# Mutations at the interface between a minibinder and a Catenovulum peptidylprolyl isomerase

The starting design is a helical minibinder of 91 residues that has no reliably defined position on its target, a peptidylprolyl isomerase from an unclassified Catenovulum. Nothing here rests on measurement: structures and outcomes alike are computed.

Target sequence, possibly a single domain of the protein: MVLYAGAKKSTKPQYATVQHILSRNPDRIAEAQKQLEKGAKFEMLARKYSNCPSAKKGGDLGEFKRGVMVKPFENAVFNGKIGEIVGPIKTKFGYHLIKINFLR

Starting binder sequence: GEDEEEEDVDEIEELLIKIFKKMPREERRRIAKLIKEFADNEDEEAEREVQRLLRRLLRENGLGEVVKGVSPANLLVIAFMMLPKLLSMLQ

Folding the sequences together gives this model.
């Protein structure tokens, strides 16, 4: 239960730093996911498989505040754990694999 | 195309960000809210509405030739990247 006590609970992160791989082709996302399971680096797979401009930075989206990303992406990030790779997550922009690097 | 990636997505995003920076803050807020609402909606018409919005912004700012070169899929990727940047500019 989330307690409303007039101040924000420190256990609920408000900022995240993530990398992601985005493609409208679910087969490319599945292939990236299989390569991740084999130990390939997320940054390399983002450069290879992602259609997002962040691909040039290894999928890095930088830090963002809760409330600015589309709901399915945001929910996956802020309900996940540091170090976790979550996905595939479907948004209107395609399918995402998301590496959660930091939550605060 | 089966596996198309548009190499110019980064450049087009930069052009759109420049357009947004010239807009009044109230209009930037309205557009960011529209993009977020369409992105949270799970129908194909919302997808096309975002694409039309971004194409209209480019065309209205004298970038009609750029519009001809942007795939529908890449407009959506651009919208995804732009939204948090737009919202940050409102703060």
């Amino acid at each position: 239960m989330v307690l409303y006590a007039g101040a924000k609970k420190s256990t609920k992160p408000q900022y995240a730093t993530v990398q992601h791989i985005l493609s409208r082709n679910p087969d490319r996302i599945a292939e990236a996911q299989k390569q991740l399971e084999k130990g390939a680096k997320f940054e390399m797979l983002a450069r290879k498989y992602s259609n997002c401009p962040s691909a040039k930075k290894g999928g890095d989206l930088g830090e963002f505040k809760r409330g600015v990303m589309v709901k399915p992406f945001e929910n996956a990030v802020f309900n996940g754990k540091i170090g976790e790779i979550v996905g595939p997550i479907k948004t209107k922009f395609g399918y995402h694999l998301i590496k959660i690097n930091f939550l605060r | 195309g089966e596996d198309e990636e548009e190499e110019d997505v980064d450049e087009i995003e930069e052009l759109l960000i420049k357009i947004f920076k010239k807009m009044p803050r109230e209009e930037r807020r309205r557009i960011a809210k529209l993009i977020k609402e369409f992105a949270d909606n799970e129908d194909e018409e919302a997808e096309r509405e975002v694409q039309r919005l971004l194409r209209r912004l480019l065309r209205e700012n004298g970038l009609g030739e750029v519009v001809k070169g942007v795939s529908p899929a890449n407009l959506l990727v651009i919208a995804f990247m732009m939204l948090p940047k737009l919202l940050s500019m409102l703060q």

All mutations are in the binder. Each variant is built on and compared with the baseline, meaning the best design so far, and its mutations are discarded unless stated otherwise.

1. In essence, Phe80→Ile, in helix 5, pushes predicted binding downward. Neither form can be placed on the target with confidence, so no contact explains the cost of exchanging the aromatic ring for a smaller, branched side chain.

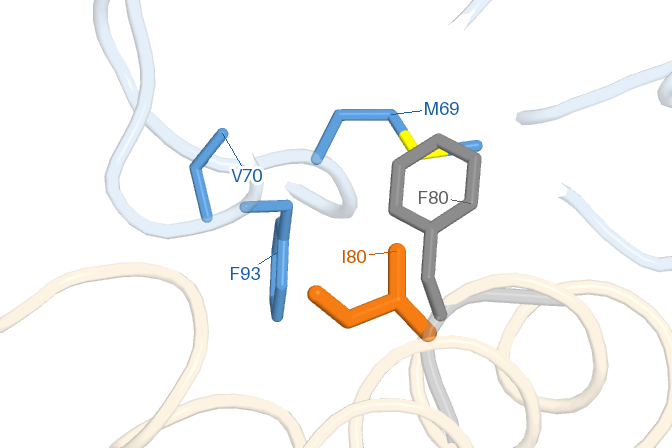
Phe80→Ile, with the old binder overlaid on the new pose, showing the old side chain in gray, the new in orange and target Met69, Val70 and Phe93 in blue. These views use one predicted model apiece and draw its polar contacts as dashes; a bond that most other predictions lack is treated as absent in the text.

2. One would expect the variant with Phe38→Tyr and Met81→Glu to bind far more tightly than the baseline, which it replaces. A defined pose now emerges. Glu81, in helix 5, hydrogen-bonds to target His20 and to both the side chain and backbone of Ser54, while lying against Cys52, Pro53 and Leu61. Tyr38, in helix 2, only grazes target Lys92. A carboxylate suits these hydrogen-bond donors much better than methionine does, although the two mutations are not tested apart.

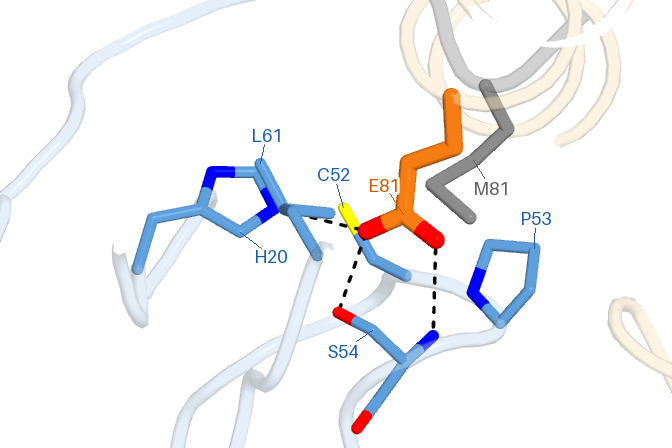
Met81→Glu with target His20, Cys52, Pro53, Ser54 and Leu61.

3. For the binder carrying Glu47→Asn, in helix 3, modelled association is favored over the baseline, and the mutation is kept. Glutamate's salt bridge with target Arg24 gives way to a hydrogen bond and packing with target Lys92. The neutral amide may secure that loop well enough to offset binder Phe80's lost packing against target Leu22 and Val70.

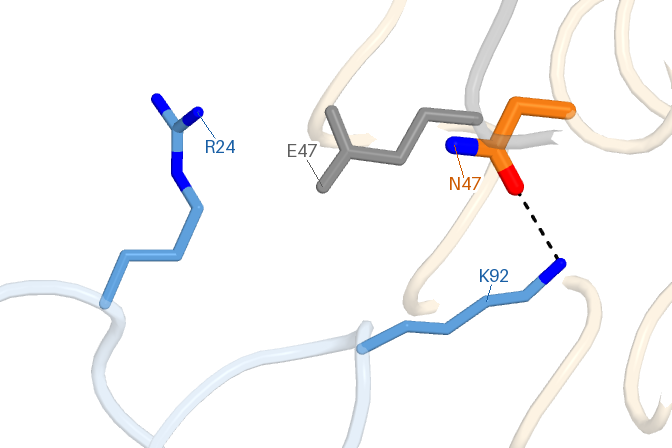
Glu47→Asn with target Arg24 and Lys92.

4. Ala73→Glu, in helix 5: essentially no change in predicted binding. Alanine scarcely reaches target Arg24, whereas glutamate rests against it. Despite the opposite charges, no salt bridge forms, and the added contact seems to count for little.

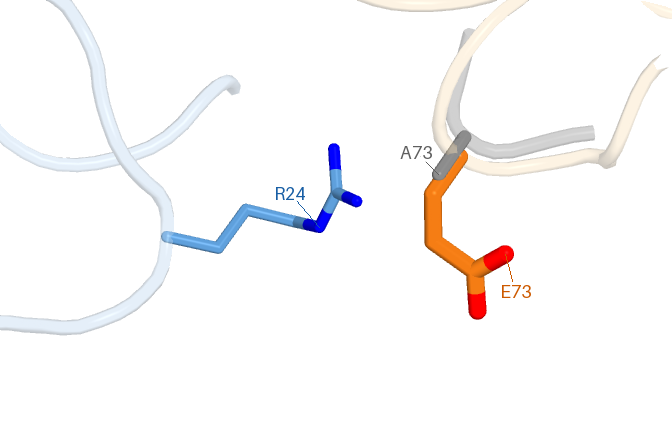
Ala73→Glu with target Arg24.

5. For computed binding, combining Ala39→Gly, in helix 2, with Ala73→Glu is largely inconsequential. Glycine retains alanine's faint contacts with target Val70, Lys92 and Phe93 and also brushes Pro72, while Glu73 again meets target Arg24. Hydrogen bonds to Lys92 are lost elsewhere, perhaps balanced by new packing and a bond from binder Tyr38 to the lysine's backbone.

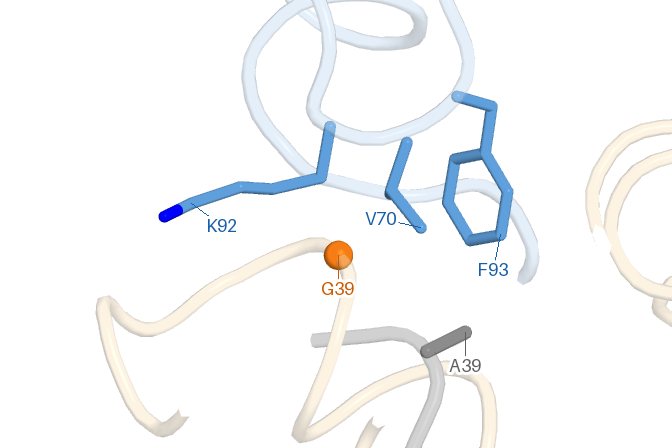
Ala39→Gly with target Val70, Lys92 and Phe93.

6. The form with Asn47→Asp, Ala73→Leu and Ile78→Met is predicted to perform far worse than the baseline. Asp47 trades hydrogen bonding and packing with target Lys92 for a salt bridge, and Leu73 leans on target Arg24. Met78, in helix 5, nearly loses the contact isoleucine makes with target Pro53. Looser packing there could contribute, but the mutations cannot be separated.

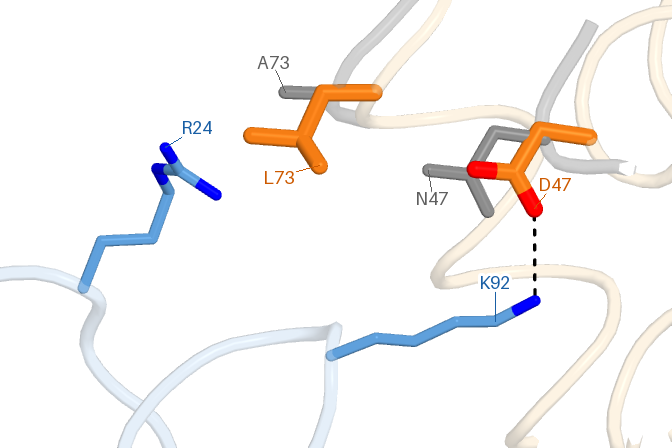
Asn47→Asp and Ala73→Leu with target Arg24 and Lys92.

7. Taken alone, Ala39→Gly moves predicted binding essentially nowhere. The position's contacts stay faint. Hydrogen bonds to target Lys92 again disappear, while binder Tyr38 gains packing and binder Asp40 bonds to the backbone of target Lys71. The alanine methyl group appears dispensable in this baseline.

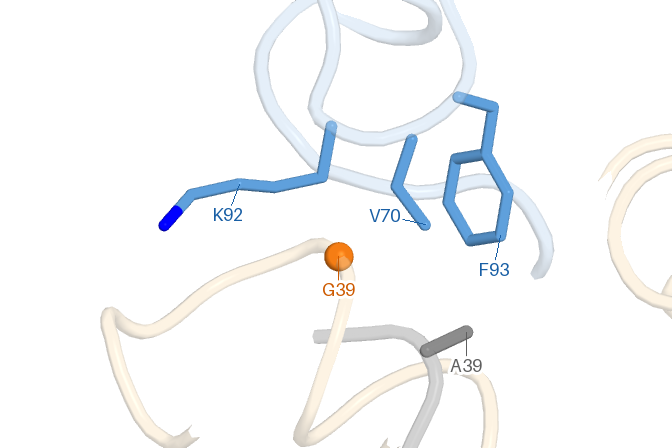
Ala39→Gly beside target Val70, Lys92 and Phe93.

8. One would expect the Ala46→Arg variant, altered in helix 3, to bind more weakly than the baseline. Alanine lightly touches target Lys92, whereas arginine finds no lasting partner. A long, positive side chain may be unwelcome near that lysine, even though binder Tyr38 gains packing on the same loop.

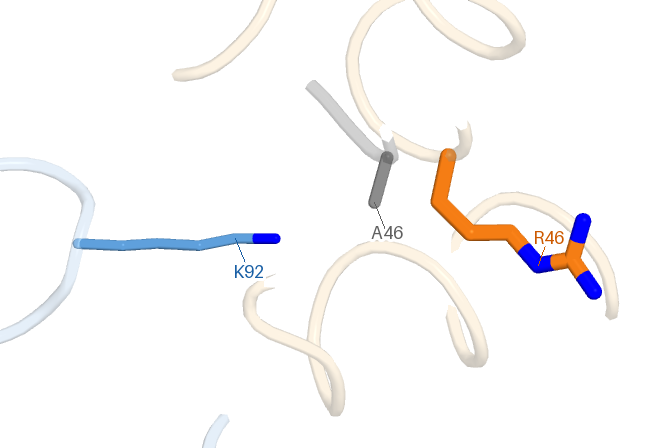
Ala46→Arg with target Lys92.

9. For the binder carrying Lys36→Arg, Phe80→Glu and Glu81→Gly, modelled association is strongly disfavored relative to the baseline. The pose becomes uncertain. In the baseline, Lys36 of helix 2 only skims the target loop from Gly67 to Met69, but Phe80 nestles among target His20, Met69, Phe73, Phe93 and His96. Placing a charge in that largely nonpolar pocket and removing the hydrogen bonds of Glu81 are both plausible causes, though neither is isolated.

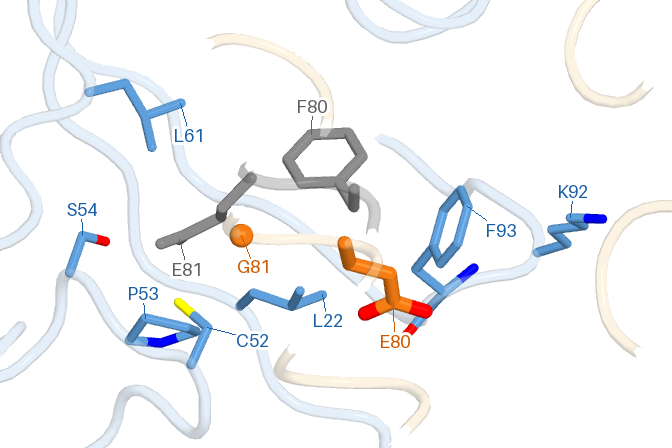
Phe80→Glu and Glu81→Gly overlaid on the earlier design's pose, with target residues including Leu22, Ser54, Leu61 and Phe93.

10. Pro84→Asp, in helix 5: a far worse binder by prediction. Proline sits against target Val68 and Met69, and with aspartate the binder has no dependable placement. This hydrophobic loop probably offers a carboxylate nothing in return for the water it must shed.

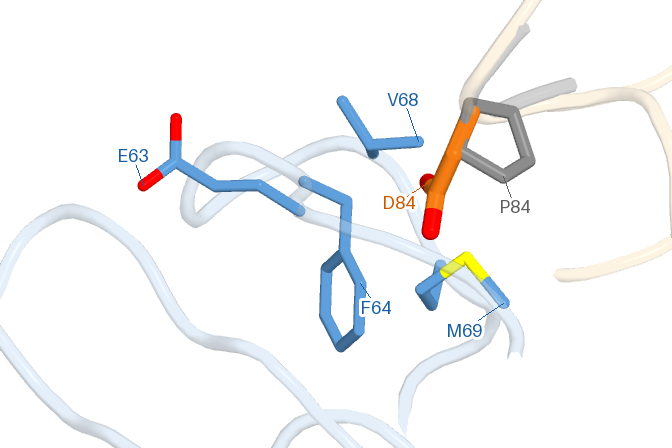
Pro84→Asp overlaid on the earlier design's pose, with target Glu63, Phe64, Val68 and Met69.

11. For computed binding, Asp10→Val with Asn47→Glu is very harmful. Val10, in helix 1, preserves packing against target Pro53 and Lys56 but gives up aspartate's salt bridge to that lysine. Glu47 loses asparagine's hold on target Lys92 and makes no stable contact in its place. Either loss, or their combination, could be responsible.

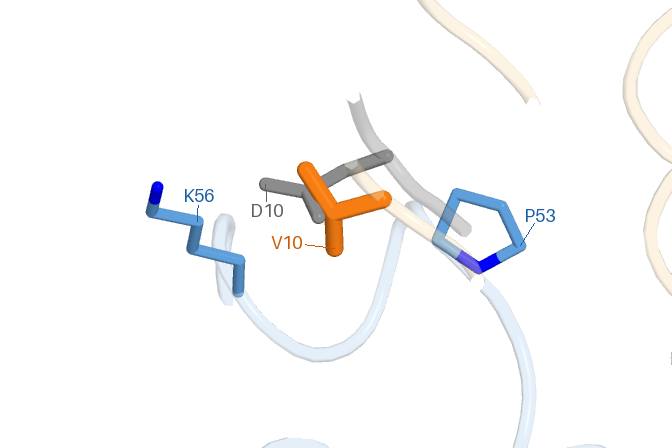
Asp10→Val with target Pro53 and Lys56.

12. The form with Asp10→Glu and Val77→Ile is predicted to perform worse than the baseline. Glu10 keeps the charge and packing yet loses the salt bridge to target Lys56. Ile77, in helix 5, adds target Asn51 to valine's partners, Leu22 and Cys52. Each side chain grows by just one carbon, and which fits less well is unresolved.

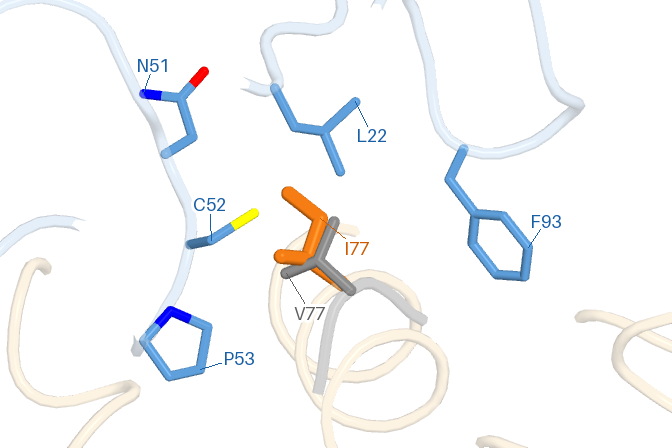
Val77→Ile with target Leu22, Asn51, Cys52, Pro53 and Phe93.

13. Put simply, Leu76→Asp, in helix 5, drives predicted binding downward. Aspartate still contacts target Phe93 and gains a salt bridge to target Arg24, while the backbone of binder Asn41 loses its hydrogen bond to target Lys92. Leucine is probably the better neighbor for the aromatic ring, an advantage the ion pair does not replace.

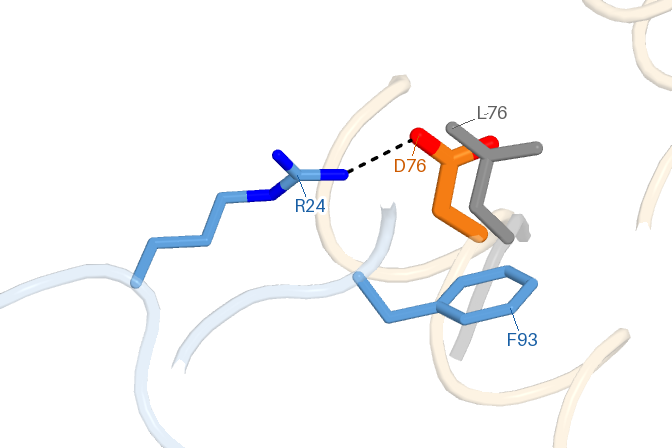
Leu76→Asp with target Arg24 and Phe93.

14. One would expect the variant with Val9→Met and Asp10→Val, both in helix 1, to bind more tightly than the baseline, and both mutations are carried forward. The longer Met9 reaches target Asn51 as well as Cys52 and Pro53. Val10 keeps target Pro53 but leaves Lys56, and binder Phe80 regains target Val70. Broader packing may outweigh the lost salt bridge. Since Val10 also appears in variant 11, its effect cannot be read apart from the accompanying mutation.

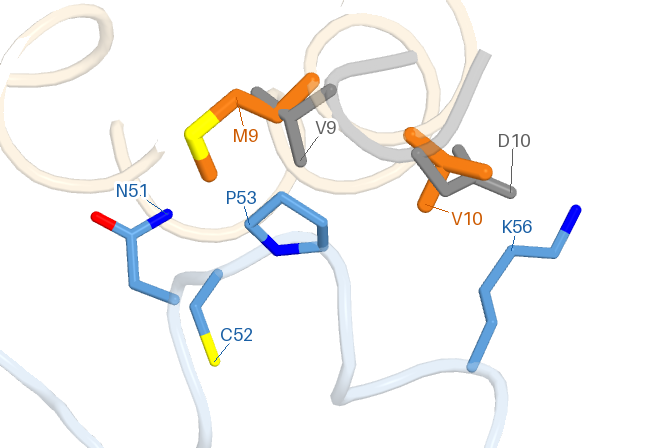
Val9→Met and Asp10→Val with target Asn51, Cys52, Pro53 and Lys56.

15. For the binder carrying Glu6→Ile, Ala73→Glu and Ile78→Val, modelled association is favored over the baseline, which it replaces. Position 6, in helix 1, shifts from target Asn51 to Lys56, whose hydrocarbon stem may suit isoleucine. Val78 settles against target Pro53, which Ile78 only brushes in this baseline, and position 73 stays on target Arg24. The earlier neutrality of Ala73→Glu points tentatively toward the other mutations.

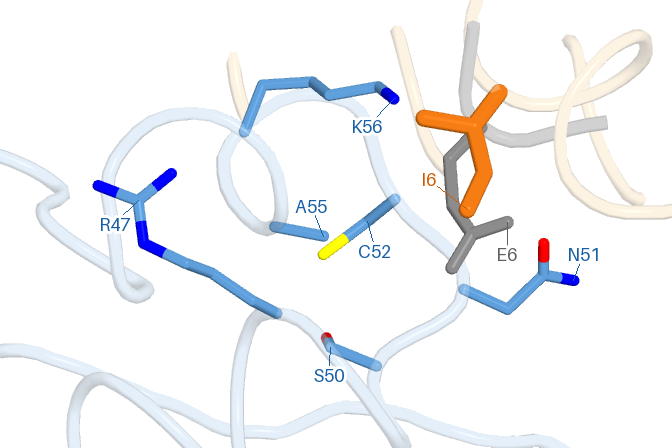
Glu6→Ile with target residues including Asn51, Cys52 and Lys56.

16. Glu7→Ser with Glu73→Tyr: no appreciable change in predicted binding, so the baseline stands. Ser7, in helix 1, forfeits glutamate's salt bridge and most of its contact with target Lys56. Tyr73 stays against target Arg24, reaches Phe93 and hydrogen-bonds to that residue's backbone. The effects may cancel, or both may be small.

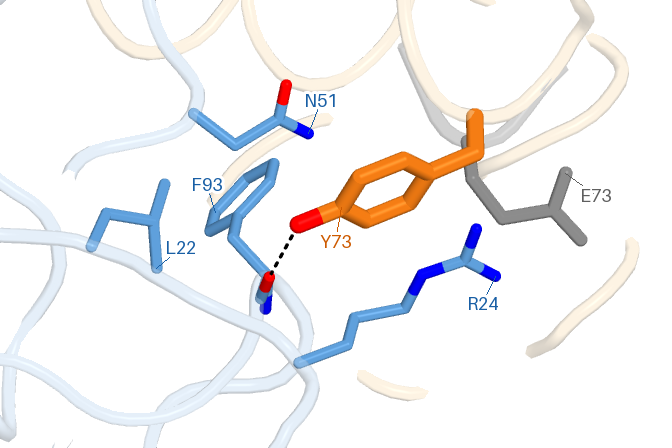
Glu73→Tyr with target Leu22, Arg24, Asn51 and Phe93.

The best design overall is variant 15, which has a confidently modelled interface and is predicted to bind far better than the starting design. It carries Glu6→Ile, Val9→Met, Asp10→Val, Phe38→Tyr, Glu47→Asn, Ala73→Glu, Ile78→Val and Met81→Glu.

Final binder sequence: GEDEEIEDMVEIEELLIKIFKKMPREERRRIAKLIKEYADNEDEEANREVQRLLRRLLRENGLGEVVKGVSPENLLVVAFEMLPKLLSMLQ

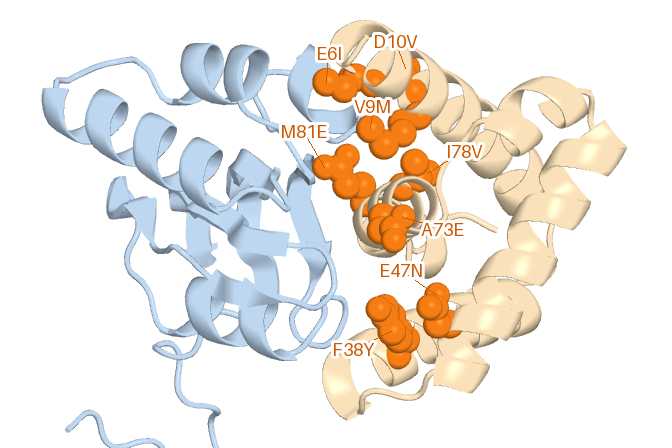
The final complex, with the target in pale blue, the binder in pale orange and side chains that differ from the start as orange spheres.

The predictions favor an interface centered on binder helix 5. Position 80 suits an aromatic ring among target His20, Met69, Val70, Phe73, Phe93 and His96, and position 81 a glutamate that hydrogen-bonds to target His20 and Ser54. Nonpolar binder residues surround them: Leu76 on target Phe93, Val77 on Leu22 and Cys52, Val78 on Pro53, and Pro84 on Phe64 and Met69. In helix 1, the favored combination places hydrophobic Ile6, Met9 and Val10 along the target stretch from Asn51 to Lys56, while helix 2 covers the target loops around Val70 and Lys92. Asparagine is preferred to glutamate at binder position 47, although it is not among the final contacts, and positions 39 and 73 tolerate some substitution.

The predictions argue against acidic residues at binder positions 76 and 84, arginine at 46, isoleucine at 80, and losing Phe80 and Glu81 together. A new salt bridge is not in itself a sign of improvement on this target, particularly where it costs a well-placed nonpolar side chain.